# Mutating a nanobody against Aste57867_24379

The target was the Aste57867_24379 protein of Aphanomyces stellatus, or possibly one domain of it.

Target sequence: MEPMREYTVEDLLEAVKAGRVDNMQAIFDEGHADVNAEGKIMNDNGHEDSRTALAYACELGRNDAVTFLLSRDNIQVDFKCGKVR

Starting nanobody, numbered sequentially along the chain: QVQLQESGGGLVQPGGSLRLSCTASESILSLNVIGWYRQISGKERELVARIFIPLNRIDYSDSVKGRFTITRDNTKNTVYLQMNSLKRGDTAVYYCNAYQLPSYQLYQIWGQGTQVTVSS

Predicted structure:
């Protein structure tokens, strides 16, 4: 029997990419997500890169996701936000 | 990017009330977050109240819950902080603050601050 699946930062990044704030909420409701963790993404150029959820949400223009992440108590906004190159 | 201007600070007796205003140079509907922070002399800025605009959610710090109310008037591009039952410990410079994502870069914007003094 497989134990309860542990949420990863990549799960959060996929929810950001999809624009699914309900999925983001569910991840944080489970209680162990680090809002500031960096995870792997595939950028617009097809290269693997690393992002926090907030930087990724900014890069993708996901206003609802950005606002959700800003609502997390310990969100760090002084690191790099994604830029379009 | 948006500019913020506060008004409404002043001197008030303990138990009194004040209403602060923060007027934005653009529609507040274009903002991610707008609200109020304060700086008590000798301390760091602390959250008072804020509105998460797309989420339509309001947060208050524990120290002001039940006494302060944040509201907005979208037609005037203004948020208000109604401060009731003021205490000497509420004496501070109150700052309007916002986050805005006008393109692919997140901006944090501060107003200049307005002094609130609670004293006899």
């Amino acid at each position: 029997m497989e134990p309860m699946r542990e949420y990863t930062v990549e799960d959060l990044l996929e929810a950001v990419k999809a624009g699914r704030v309900d999925n983001m909420q569910a991840i944080f409701d489970e209680g162990h997500a680090d809002v500031n963790a960096e995870g792997k993404i595939m950028n617009d150029n097809g290269h693997e890169d690393s992002r926090t959820a907030l930087a990724y949400a900014c890069e993708l223009g996901r206003n609802d996701a950005v606002t959700f992440l800003l609502s997390r108590d310990n969100i760090q906004v002084d690191f790099k936000c994604g830029k379009v190159r | 990017q948006v500019q913020l201007q506060e008004s409404g600070g002043g001197l008030v007796q303990p138990g009194g009330s004040l209403r602060l205003s923060c007027t934005a140079s653009e529609s507040i509907l274009s903002l991610n977050v707008i609200g109020w922070y304060r700086q008590i002399s000798g301390k760091e800025r602390e959250l008072v109240a804020r509105i998460f605009i797309p989420l339509n959610r309001i947060d208050y710090s524990d120290s002001v819950k039940g006494r302060f109310t944040i509201t907005r008037d979208n037609t005037k591009n203004t948020v208000y902080l109604q401060m009731n039952s003021l205490k000497r410990g509420d004496t501070a410079v109150y700052y309007c603050n916002a986050y805005q994502l006008p393109s692919y870069q997140l901006y944090q914007i501060w107003g200049q601050g307005t002094q609130v003094t609670v004293s006899s």

All structures and binding effects described here were computed, and none was measured.

## 1. Y99R

Y99R, in the nanobody's CDR3, gave a large predicted loss of binding and was dropped. The tyrosine had rested against target L70 and V77, whereas the mutant could not be placed reliably on the target. A charged guanidinium group was probably a poor substitute for an aromatic ring beside these aliphatic residues.

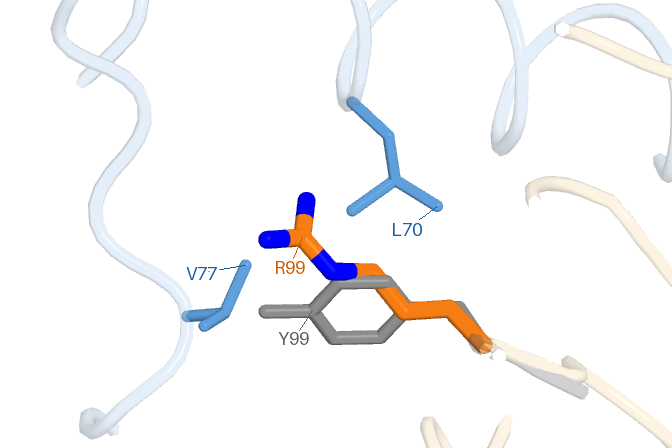
Y99R laid onto the parent's pose, with the old side chain in gray, the new one in orange and target L70 and V77 in blue. Each close-up shows one of several predicted models, with close polar atoms joined by dashes; the text follows the consensus of the predictions, so the two can differ.

## 2. N32Y

The modelled interaction became far weaker with N32Y in CDR1. In the parent, N32 made hydrogen bonds to target N63, including its backbone, and to T67, both on a helix. No convincing complex emerged with tyrosine, which presumably could not reproduce the small amide's bonding geometry.

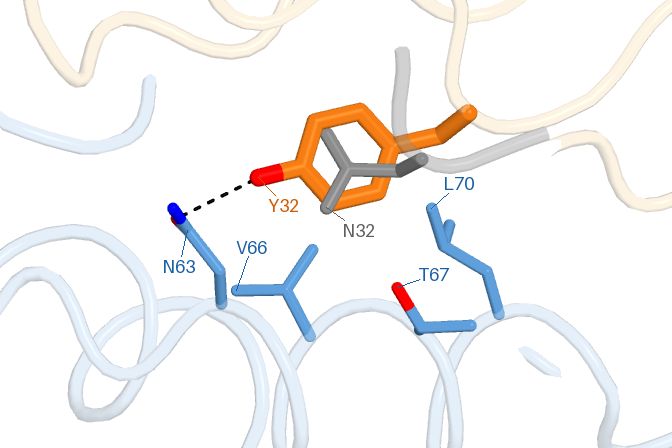
N32Y with target N63, V66, T67 and L70.

## 3. R57K and Y99P

Combining R57K in CDR2 with Y99P was predicted to diminish binding sharply. Lysine preserved the positive charge that had sat near target R72, while proline removed the ring that covered L70 and V77 and may have distorted CDR3. The binding mode became uncertain. Mutant 1 made position 99 the likelier cause, but neither mutation was tested alone.

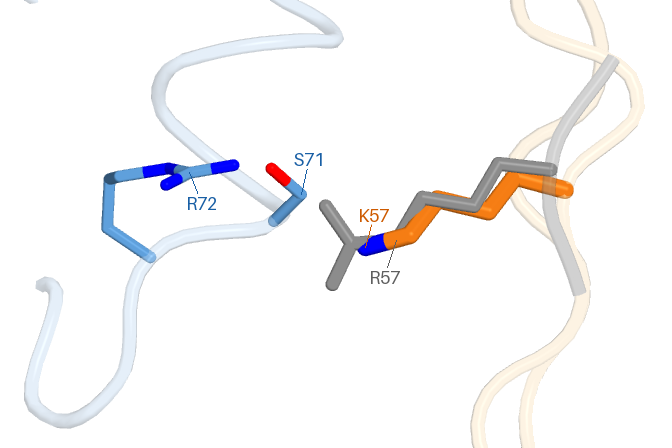
R57K with target S71 and R72.

## 4. N32Y and Y104T

Pairing N32Y with Y104T in CDR3 also produced a large predicted loss. The mutant lacked both the hydrogen-bonding asparagine and the ring that had lain against target L60 and G61, and it had no dependable placement. Since N32Y was so damaging alone, this showed only that threonine did not rescue it.

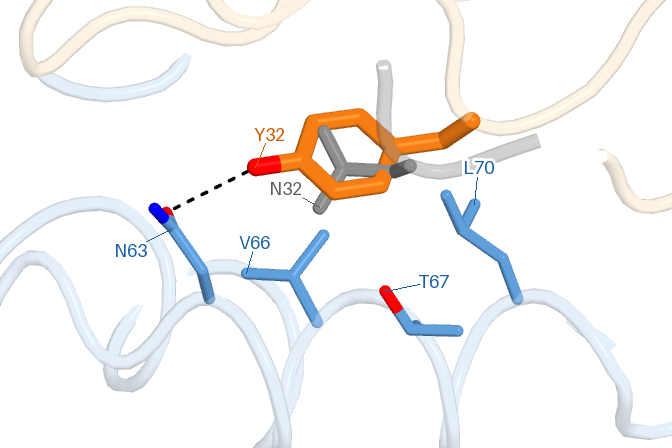
N32Y in the double mutant, with target N63, V66, T67 and L70.

## 5. N32K

With N32K, predicted binding fell far below the parent's, and the starting design stayed in place. The model settled on no clear orientation. Lysine can donate hydrogen bonds, but its long, charged side chain was apparently no replacement for asparagine at target N63 and T67.

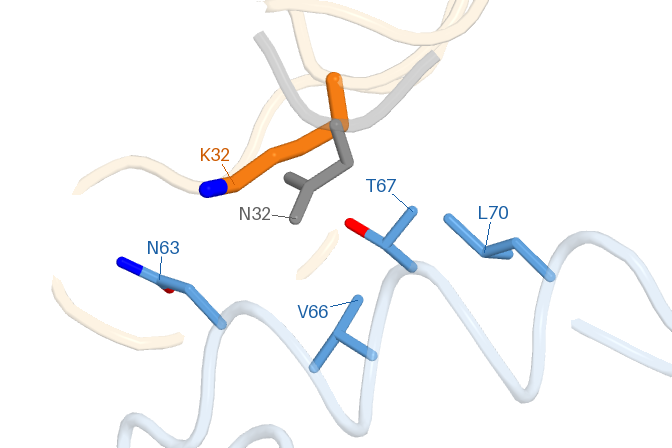
N32K with target N63, V66, T67 and L70.

## 6. Y104H and Q108E

Together, the CDR3 mutations Y104H and Q108E were predicted to boost binding, and this mutant became the parent. Where tyrosine had leaned on target L60 and G61, histidine lay against E59 and hydrogen-bonded to its backbone. Binder Q108 had made no consistent contact, whereas glutamate grazed target K83, V84 and R85, a basic loop segment. The new hydrogen bond and the complementary charge could both have helped, but this mutant did not separate them.

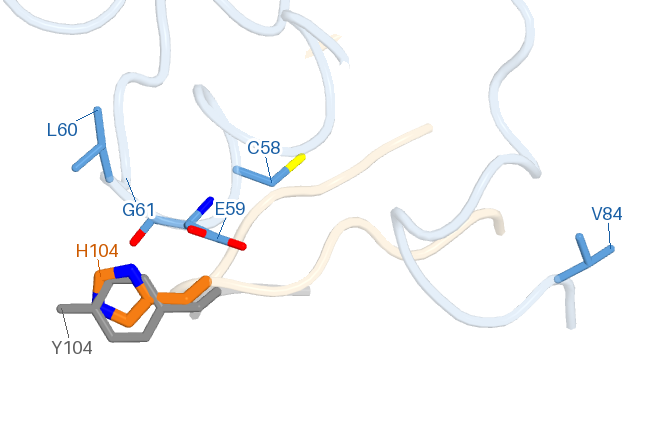
Y104H with target C58, E59, L60, G61 and V84.

## 7. N32E

N32E greatly weakened the modelled interaction relative to the new parent. Asparagine had still bonded to target N63 and T67, and glutamate left the complex poorly defined. With both charges now disfavored here, the requirement seemed to be asparagine's size and bonding pattern.

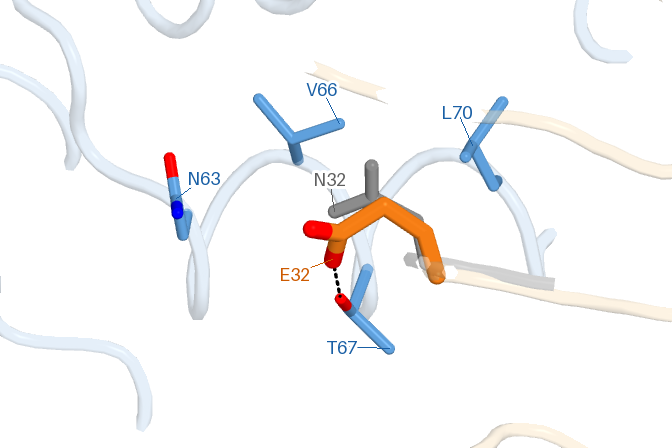
N32E with target N63, V66, T67 and L70.

## 8. E108K

The charge reversal E108K led to a predicted loss, so glutamate stayed. Its light contact with target K83, V84 and R85 gave way to no persistent contact at all. Repulsion from that basic segment was a plausible reason, since charges can act without close packing.

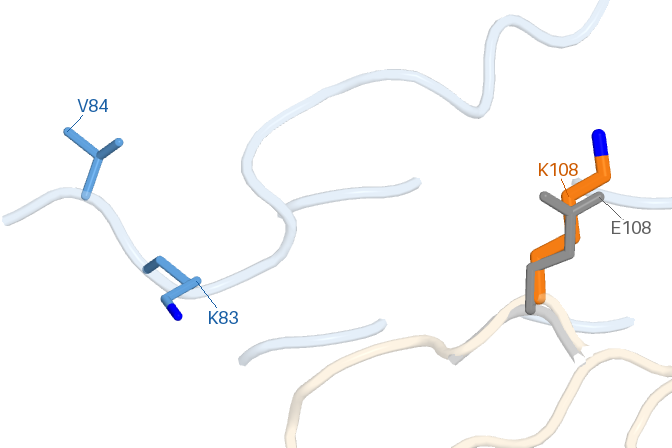
E108K with target K83 and V84.

## 9. N32L

N32L was predicted to diminish binding severely, and it yielded no trustworthy bound arrangement. Leucine is close to asparagine in shape, but its side chain cannot hydrogen-bond to target N63 or T67. This suggested that the polar amide itself mattered, beyond the space it filled.

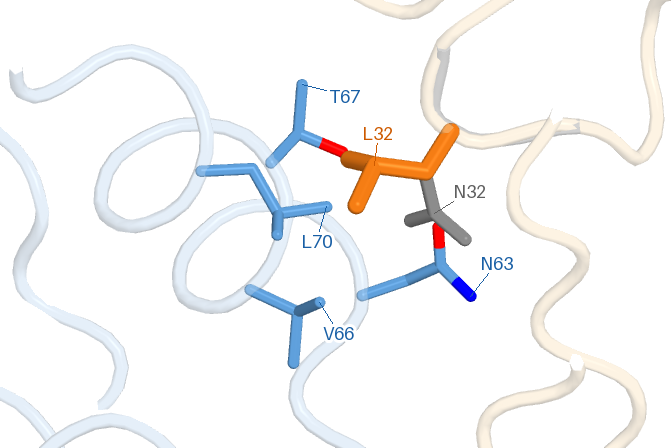
N32L laid onto the parent's pose, with target N63, V66, T67 and L70.

## 10. H104F

The modelled interaction got weaker with H104F, and histidine was retained. Phenylalanine gave up the hydrogen bond to the backbone of target E59 and settled against L60 and G61, as the original tyrosine had. Because binder E108 was unchanged, this supported a contribution from histidine itself, probably through a ring nitrogen.

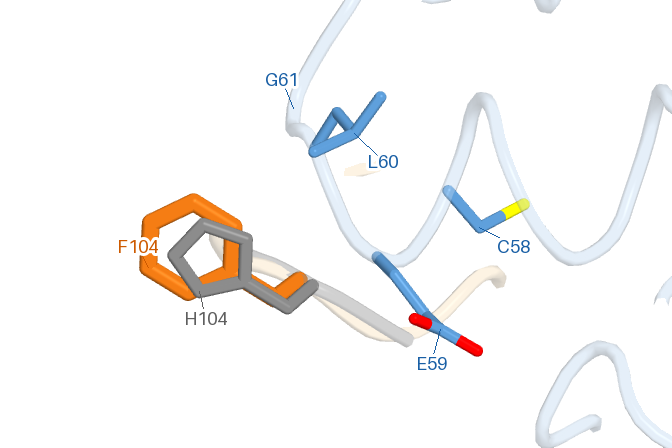
H104F with target C58, E59, L60 and G61.

## 11. Y99A

Y99A brought a predicted loss and was not kept. Alanine only brushed target L70 and no longer reached V77, and binder V33 lost its own contact with L70. The tyrosine therefore seemed both to cover this hydrophobic patch and to support neighboring packing.

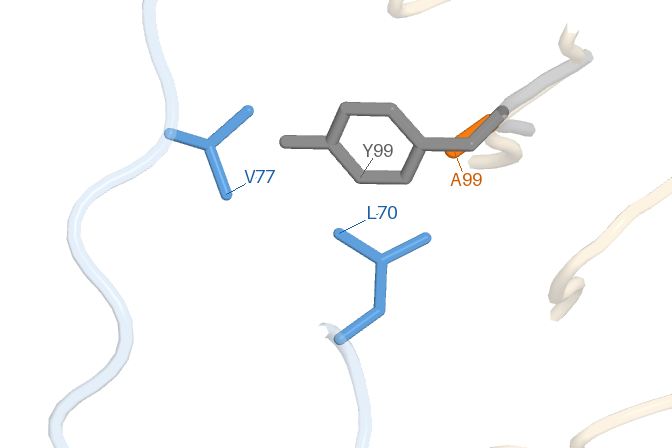
Y99A with target L70 and V77.

## 12. P102S

P102S, in CDR3, gave a predicted gain and was carried forward. Neither proline nor serine touched the target consistently, so the contacts did not explain the result. Releasing proline's backbone constraint may have let the loop sit better, though that was conjecture.

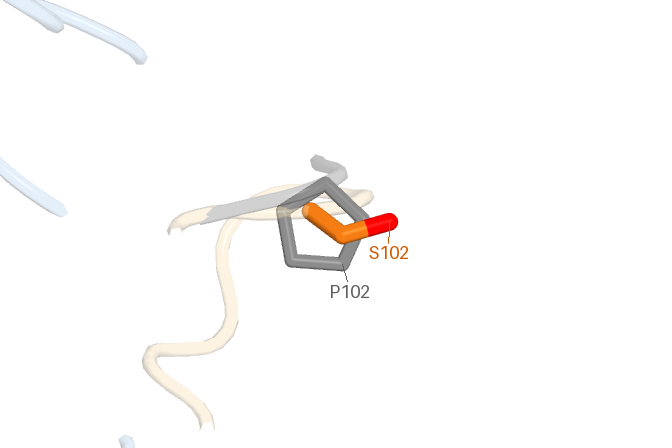
P102S, with no target residue near enough to be drawn.

## 13. L106M

A large predicted loss followed L106M in CDR3. Leucine had nestled against target L54, C58 and L70, with a main-chain hydrogen bond to the backbone of V84. Methionine kept C58 and L70, lost L54, and reached V66, C81 and G82, while its backbone bonded to C81 and K83 instead. The longer, unbranched side chain may have shifted the pairing between CDR3 and the target loop, at a cost the new contacts did not repay.

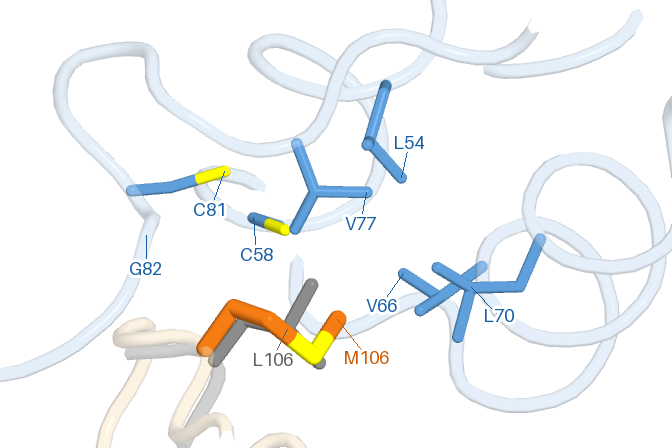
L106M with target L54, C58, V66, L70, V77, C81 and G82.

## 14. F52L

F52L, in CDR2, strengthened the modelled interaction and joined the parent. Leucine touched target T67 and S71 just as phenylalanine had, and the differences appeared nearby. Binder R50 now lay against target S71 and hydrogen-bonded to its backbone, and binder L55 gained contact with target D64. The smaller side chain probably let CDR2 fit more closely along the helix.

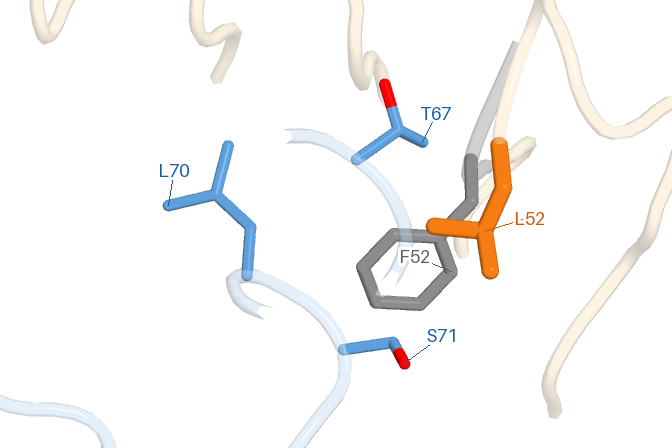
F52L with target T67, L70 and S71.

## 15. Y107N

Predicted binding was essentially unchanged by Y107N in CDR3, and the parent kept its tyrosine. The ring had rested on target V84, whereas asparagine found no lasting partner. That side-chain contact apparently contributed little.

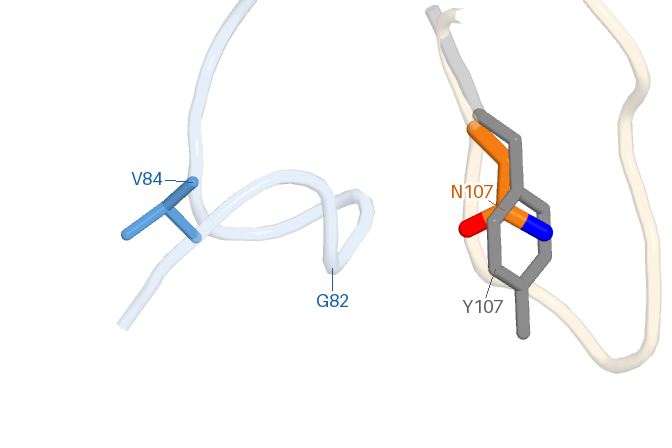
Y107N with target G82 and V84.

## 16. L52D and L55Y

The CDR2 pair L52D and L55Y made the modelled interaction much weaker and was discarded. Aspartate kept contact with target T67 but lost S71, while tyrosine kept D64 and T67 but lost F68. Elsewhere, binder R50 no longer packed against S71, binder R57 lost a hydrogen bond to it, and binder Q105 parted from target G82. Burying a charge or adding a bulky ring could each have unseated the loop, and their effects could not be separated.

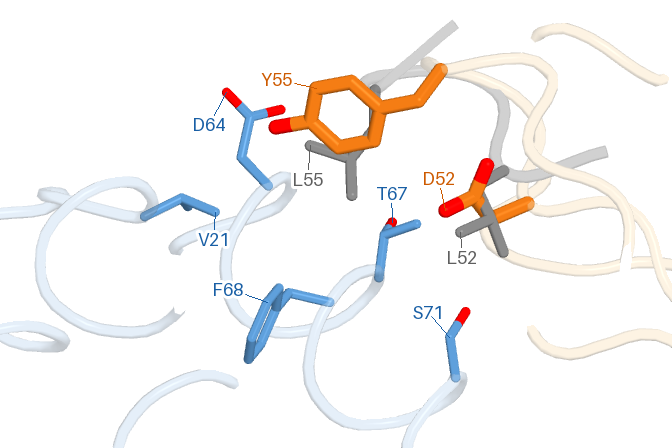
L52D and L55Y with target V21, D64, T67, F68 and S71.

## The resulting design and what the target favored

The best design was mutant 14, which carried F52L, P102S, Y104H and Q108E. It was predicted to bind far better than the starting nanobody, with a confidently modelled interface.

Final sequence: QVQLQESGGGLVQPGGSLRLSCTASESILSLNVIGWYRQISGKERELVARILIPLNRIDYSDSVKGRFTITRDNTKNTVYLQMNSLKRGDTAVYYCNAYQLSSHQLYEIWGQGTQVTVSS

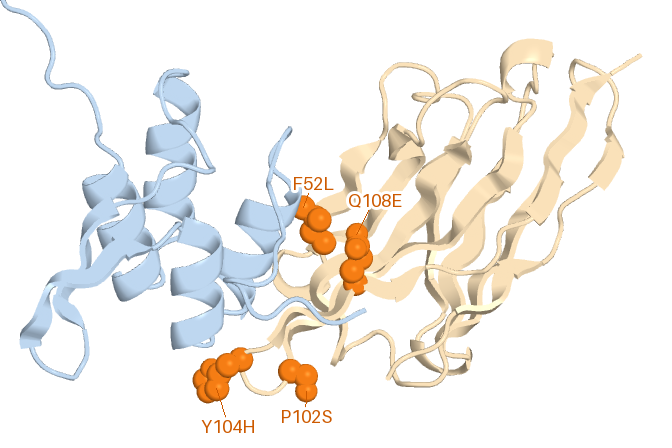
The final complex, with the target in pale blue, the binder in pale orange and the side chains changed by F52L, P102S, Y104H and Q108E as orange spheres.

Along the target helix from N63 to S71, the predictions favored a small amide at binder position 32, hydrogen-bonded to N63 and T67. Aromatic, aliphatic and charged replacements all brought large predicted losses. In CDR2, leucine was preferred to phenylalanine at 52, with binder L55 lying along the helix and R50 and R57 bonding to target S71.

On the hydrophobic surface around target L54, C58 and L70, the models favored tyrosine's ring at binder position 99 and branched leucine at 106. Elsewhere in CDR3 they preferred polar residues: serine over proline at 102, histidine at 104 and an acid at 108. In the final model, H104 bonded to the backbone of target C58 and E59, and E108 formed salt bridges with target K83 and R85. The main chains of binder L106 and E108 paired with that of target V84, while the side chain of binder Y107 appeared dispensable.

The predictions argued against replacing binder N32, putting arginine or a small residue at 99, using a nonpolar ring at 104, placing a positive charge at 108, or combining aspartate at 52 with tyrosine at 55. At 106, they disfavored even a substitute as conservative as methionine.